User: What chemical problem does a binder face on this ferritin/DPS domain-containing protein from Bacteriovoracales? I am starting from an 86-residue minibinder.

Target: MKNADTLKNRPIGEISNENAGQITEFMNGLLANEYALFTKTLNYHWNITGPRFNSLHKFLEEAYNDLLETMDATAERIRVIGEVPISTVEKFNATMKLNERNGHDMSTSQMLGDLFESNLMIQSEIKDFLKKEDLMSADPGTEDFLVATLRDHEKLSWMLKSHLE

Starting binder: SDEDSEEELEELEEEFREALERYEEADRIEDRIARLFAKLRALLEMIDIMWDHGPELSEDYEEILRALQEEAERIIRELAEAIASR

The predicted pose of the binder on its target:
Amino acid sequence: MKNADTLKNRPIGEISNENAGQITEFMNGLLANEYALFTKTLNYHWNITGPRFNSLHKFLEEAYNDLLETMDATAERIRVIGEVPISTVEKFNATMKLNERNGHDMSTSQMLGDLFESNLMIQSEIKDFLKKEDLMSADPGTEDFLVATLRDHEKLSWMLKSHLE
Amino acid sequence: SDEDSEEELEELEEEFREALERYEEADRIEDRIARLFAKLRALLEMIDIMWDHGPELSEDYEEILRALQEEAERIIRELAEAIASR
């Protein structure tokens, strides 16, 4: 029973409080940006019109479904590593720098460009965080998660760019 | 052909029913954020079906689509609150 008692008492996802705080703060910011990108992609999907409607409507549908899965995975990762309370509603809203404009006021080119730039901002934030070698070595599960997430956003940028041309 | 169209409509009706079932079943998910994601996934599937094929599926499709979109917007707002309040 000693091994069972030891395992029962081991915290899941525990790292130092300072490291957990910094990782959780970044992950909450990432989640907020993914939420904003998802919300905009969905809004543009509902509002897109014009001669490219069929292809773009389908593309945007695939995009927001992929983003929904990415958001869900980010939220799940945060639960796994154990939360350190750092974010507030005001911080969450402030991290969402993306304008949630109604797509009715935007051309197709404006919609796609906005999504492209938003996606690049997320990639930049992930890349910058991955450079924090002390944090990444302390939580290699999150490092692996962020590398995979980065690749998903890179693919979305590539697809968006092909539609801008 | 009318027969091909009827078969496609039956498949879409089944897909819609299955999505509605997943939406209702999501109430069993204990974790609030996971529950909201599951509900939103199901709602978006139903919305896409109604958007693409609604007039063929129901004479009330505009009312159904509006109701689904309003619920999805509510879930999206609730999701932001749930995430921020962790």

Model: The site is a largely helical surface where aromatic and aliphatic side chains lie among charged ones. The binder, mainly through its second and third helices, has to cover the greasy patches while leaving polar groups access to water or a partner. All structures and binding effects here are model predictions, not experimental findings. Each step makes substitutions in the binder and is compared with the reference, the best design up to that point.

User: Binder A80, in helix 3, rests against target Y35. Would A80G lose grip on the target?

Model: No, its predicted grip tightens, and it becomes the reference. Glycine only grazes Y35. Losing the methyl may let the helix settle more comfortably, though the contacts alone do not explain the gain.

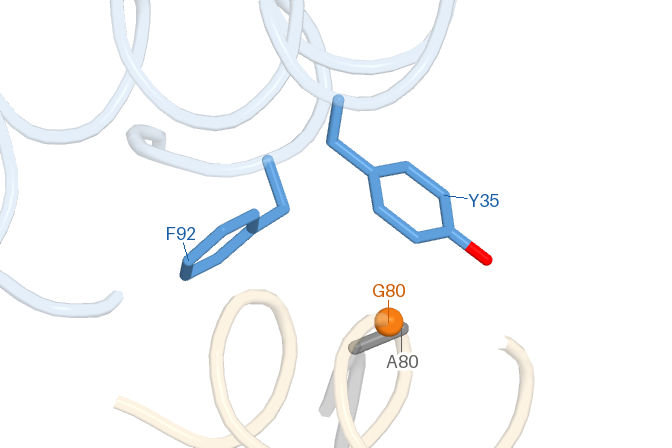
A80G near target Y35 and F92, with the old side chain gray, the new one orange and target residues blue. Throughout, dashed lines are the polar contacts of just the one model drawn; the discussion ignores those that don't recur across predictions.

User: Binder L44, in helix 2, nestles against target F38, L42 and Y64. How does predicted affinity change with L44N?

Model: It falls sharply, and the model cannot place the binder reliably. A polar amide is probably a poor substitute for leucine in such greasy surroundings.

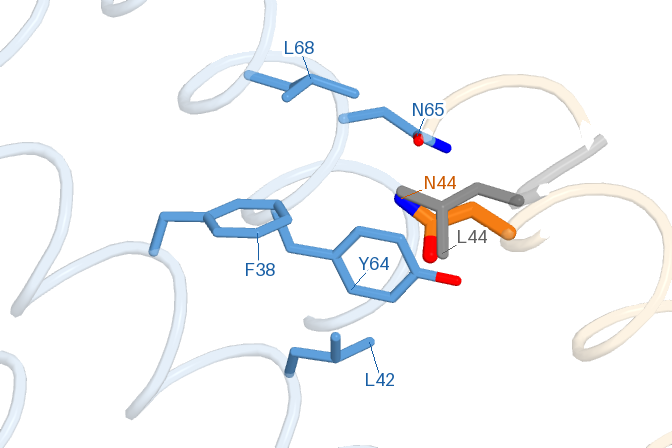
L44N with target F38, L42, Y64, N65 and L68.

User: Binder Q69, in helix 3, lies against target W46. Where does Q69R stand?

Model: About level with the reference in predicted binding, so it is not kept. Arginine also lies against W46, suggesting that either long side chain can cover the ring.

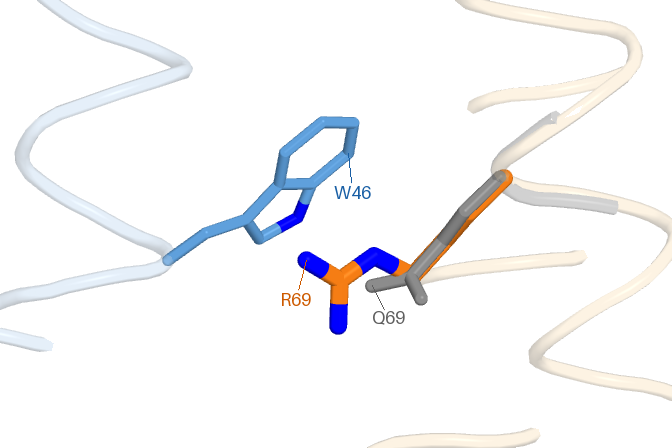
Q69R beside target W46.

User: Binder R77, in helix 3, just brushes target Y35. If the reference acquires R77M, which way does binding move?

Model: Probably nowhere; the prediction stays about flat and arginine remains. Methionine makes equally faint contact, so this position seems peripheral.

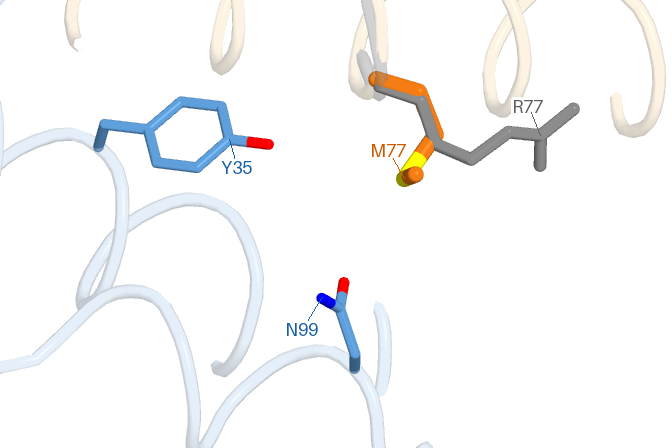
R77M with target Y35 and N99.

User: Binder F37, in helix 2, sits against target L68, M71 and D72. Is F37W worse at binding?

Model: Yes, it is predicted to be far worse, with no dependable bound arrangement. The larger indole may not fit the space that a phenyl ring occupies.

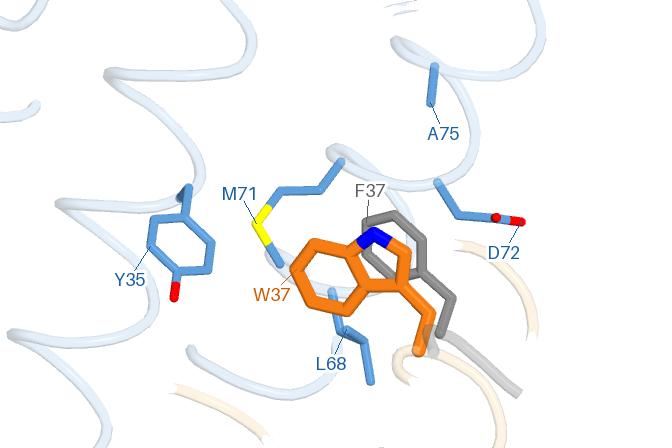
F37W with target Y35, L68, M71, D72 and A75.

User: Binder R86, the C-terminal residue, only skims target T88 in the current reference. In what direction, if any, would R86M move binding?

Model: Upward in the prediction, and it joins A80G in the reference. Methionine reaches target L31, A75, I78 and R79, while binder L79 eases away from target Y35. A flexible, uncharged side chain likely suits this mostly nonpolar patch and avoids placing a positive charge near the target's arginine.

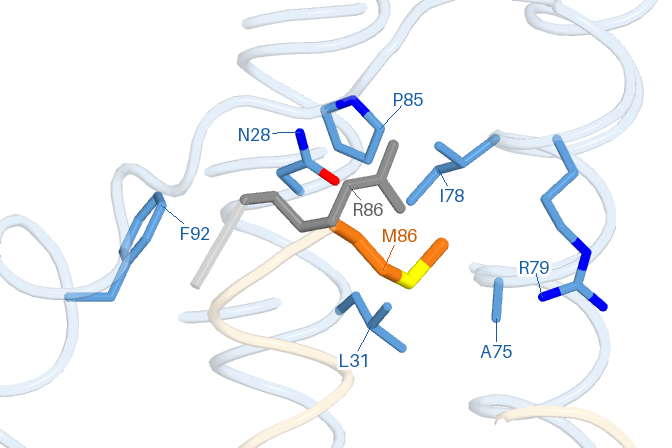
R86M with target N28, L31, A75, I78, R79, P85 and F92.

User: Binder W51, in helix 2, leans on target W46 and H57. Would W51F loosen the grip?

Model: No, the predicted grip stays much the same, and tryptophan is retained. Phenylalanine keeps both partners and adds target H45. Elsewhere, binder I83 and A84 meet target F92, and I83 leaves target Y35. Either aromatic ring appears to serve.

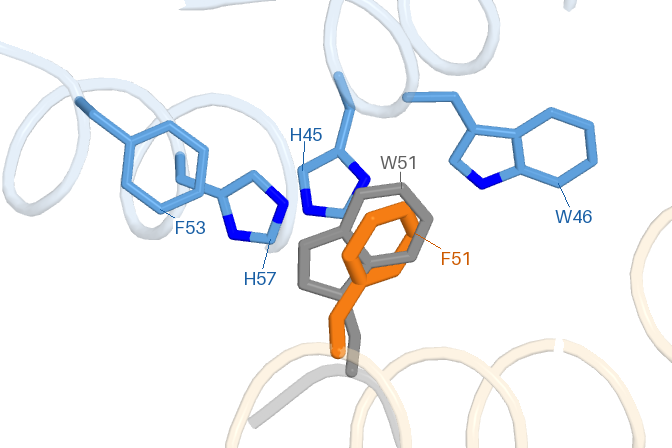
W51F with target H45, W46, F53 and H57.

User: Back to binder L44 and its neighbors, target F38, L42 and Y64. Describe the change in predicted affinity from L44Y.

Model: It drops steeply, and no convincing complex emerges. Tyrosine is bulkier and carries a hydroxyl. Together with the asparagine result, this suggests the spot needs both leucine's size and its nonpolar character.

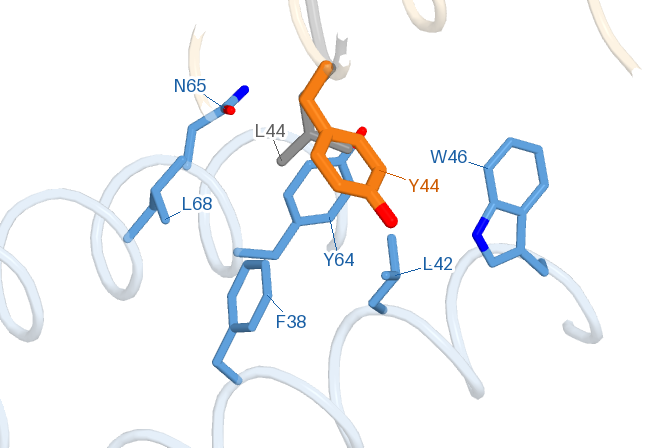
L44Y with target F38, L42, W46, Y64, N65 and L68.

User: Binder I76, in helix 3, contacts target Y35 and F38 and has a backbone hydrogen bond to Y35. Where does I76K stand?

Model: Far behind the reference in predicted binding, with its placement uncertain. Lysine could in principle keep a backbone bond, so the likelier problem is trading a branched hydrocarbon for a charge against these rings.

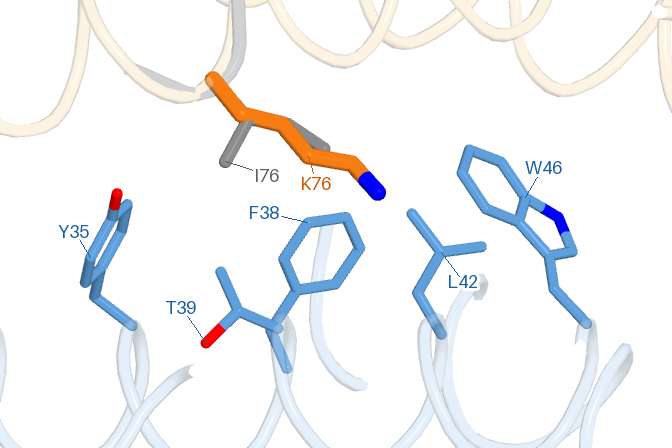
I76K laid onto the earlier design's pose, with target Y35, F38, T39, L42 and W46.

User: Suppose the reference acquires W51Q, replacing the ring that meets target W46 and H57. Which way does binding go?

Model: Downward, the model predicts, so W51 stays. Glutamine makes only glancing contact with target H45, W46 and H57. Since phenylalanine is tolerated, a broad aromatic face seems to be what counts.

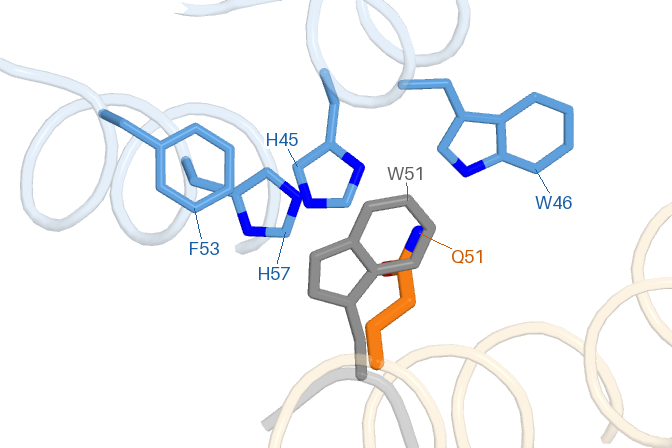
W51Q with target H45, W46, F53 and H57.

User: Is F37H, at the binder position facing target L68, M71 and D72, worse than the reference?

Model: Yes, much worse in the prediction. Histidine keeps those partners and even hydrogen-bonds to D72. Binder L40 loses target L68, while binder D31, L79 and I83 gain contact with target R79, Y35 and A32, respectively. The new bond probably cannot repay the cost of burying a polar ring against leucine and methionine.

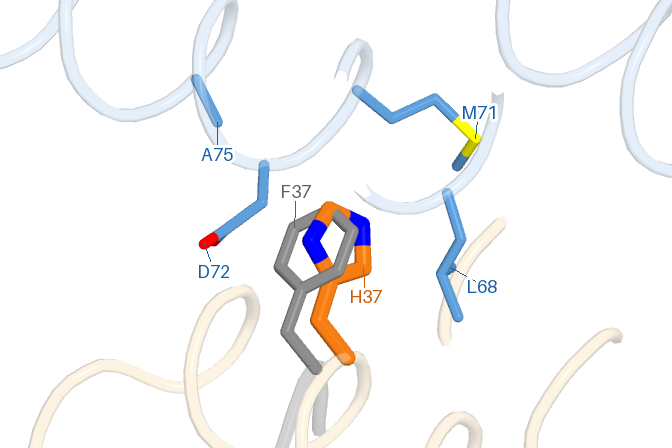
F37H with target L68, M71, D72 and A75.

User: Binder D52, in helix 2, sits near the like charge of target E61. Would D52E move binding in either direction?

Model: Predicted binding stays roughly put, so aspartate remains. Glutamate finds no lasting partner, and binder M86 loses touch with target L31. Escaping this repulsion appears to bring little net benefit.

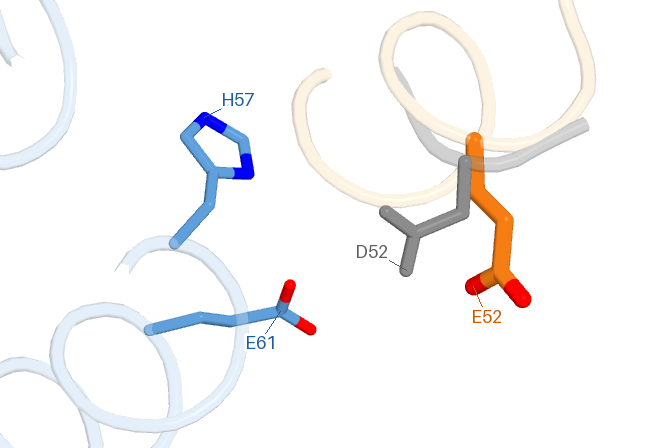
D52E with target H57 and E61.

User: Binder L79, in helix 3, lightly touches target Y35 and M71. Would L79R lose grip?

Model: Yes, the predicted grip loosens greatly, and the model settles on no trustworthy pose. Such light contacts hardly explain the loss. Arginine may bring too much bulk and charge to a nonpolar region, or disturb the binder's own packing.

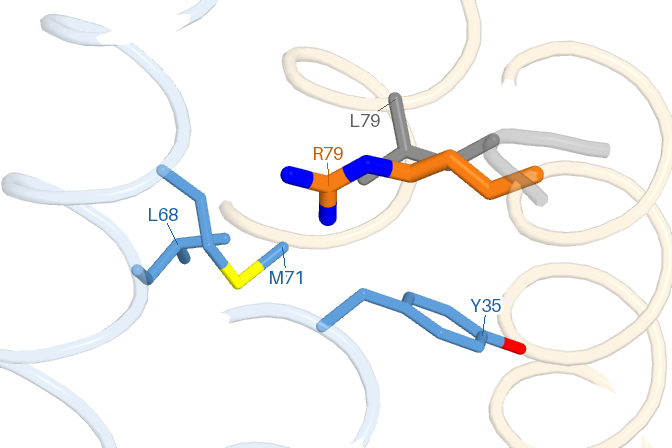
L79R with target Y35, L68 and M71.

User: This step combines D48W, W51N and Q69L. Binder D48, in helix 2, hydrogen-bonds to target Y64 and N65 and presses against the like-charged E61. Binder W51 meets target W46 and H57, and binder Q69 meets W46. What happens to predicted affinity?

Model: It falls a long way, leaving the binding mode unresolved. Losing the ring at 51 could contribute, as with glutamine, and so could replacing a small hydrogen-bonding acid with tryptophan. No single substitution can be assigned the blame.

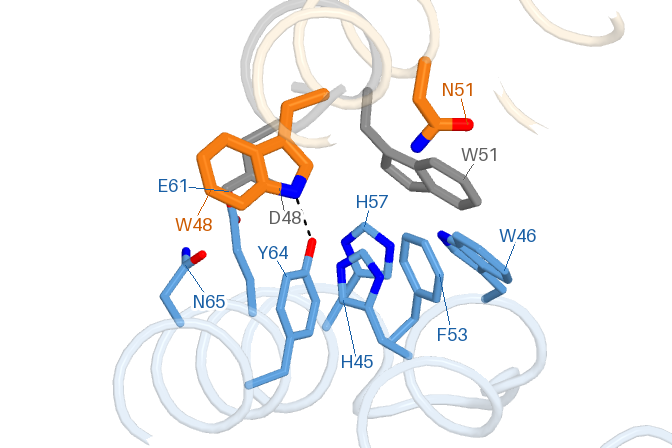
D48W and W51N with target H45, W46, F53, H57, E61, Y64 and N65.

User: Where does F37Q stand, with an amide replacing the ring against target L68, M71 and D72?

Model: Far behind the reference, as modelled. Glutamine keeps L68 and D72 but loses M71. Binder L40 also leaves target L68, binder D52 moves away from target E61, and binder A84 reaches target F92. With tryptophan and histidine also rejected, this position seems to need a nonpolar ring of phenylalanine's size.

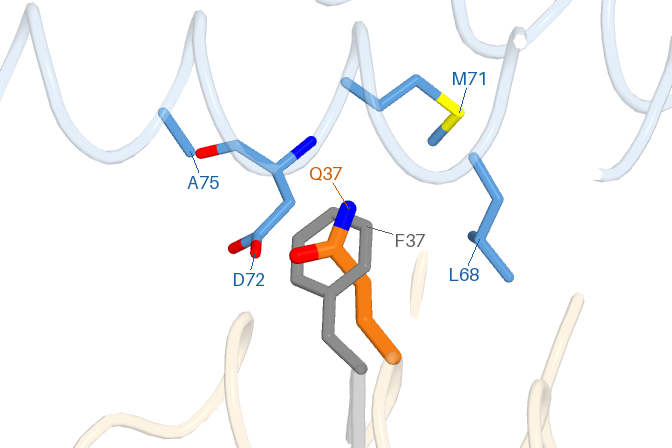
F37Q with target L68, M71, D72 and A75.

User: Suppose the reference acquires D48E, Q69R and I83L together. Binder D48 bonds to target Y64 and N65 beside E61, binder Q69 lies on target W46, and binder I83, in helix 3, touches target L31 and Y35. Which way does binding move?

Model: Upward, by the prediction, and all three are carried forward. Binder E48 hydrogen-bonds to and lies against target H45 and Y64, giving up N65 and remaining close to E61. Binder R69 stays on target W46, and binder L83 touches target L31, M71 and F92.

Nearby, binder D52 gains a hydrogen bond to target H57, and binder A84 meets target V89 and F92. Binder L40 and R41 lose target L68, and binder M86 loses target L31. Glutamate's longer reach and leucine's different branching may both help. Q69R made little difference alone, but the credit belongs to the combination.

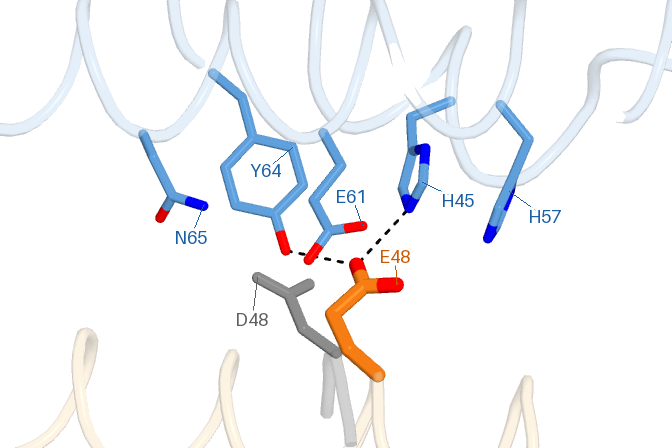
D48E with target H45, H57, E61, Y64 and N65.

User: Which design is best overall?

Model: The one carrying D48E, Q69R, A80G, I83L and R86M. It is predicted to bind far better than the start, and its interface is modelled with confidence.

Final binder: SDEDSEEELEELEEEFREALERYEEADRIEDRIARLFAKLRALLEMIEIMWDHGPELSEDYEEILRALREEAERIIRELGEALASM

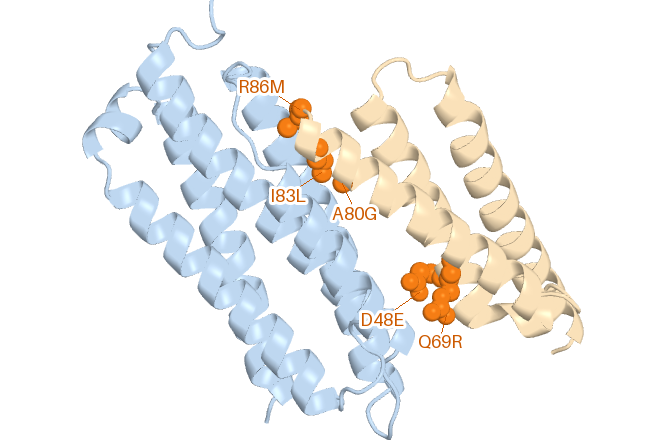
The whole final complex, target pale blue and binder pale orange, with side chains that differ from the start as orange spheres.

User: What does this target want from a binder?

Model: The predictions favor a closely fitted nonpolar center: binder F37 against target L68 and M71, binder L44 against target F38, L42 and Y64, and binder I76 against target Y35 and F38. Binder L79 is worth keeping despite its light contact. At one end, they favor an aromatic at binder 51, tryptophan or phenylalanine, for target W46 and H57. At the other, they favor glycine over alanine at binder 80 and methionine over arginine at 86.

Glutamate at binder 48 and leucine at 83 have support only as part of a combination. Binder D31 forms a salt bridge with target R79, and binder R41 with target E69 and D72, though neither is tested by substitution. Binder 52, 69 and 77 tolerate the single changes tried.

The predictions argue against polar or charged replacements at binder 37, 44, 76 and 79, larger rings at 37 or 44, and giving up the ring at 51. An extra hydrogen bond in the center is not expected to make up for a poorer nonpolar fit.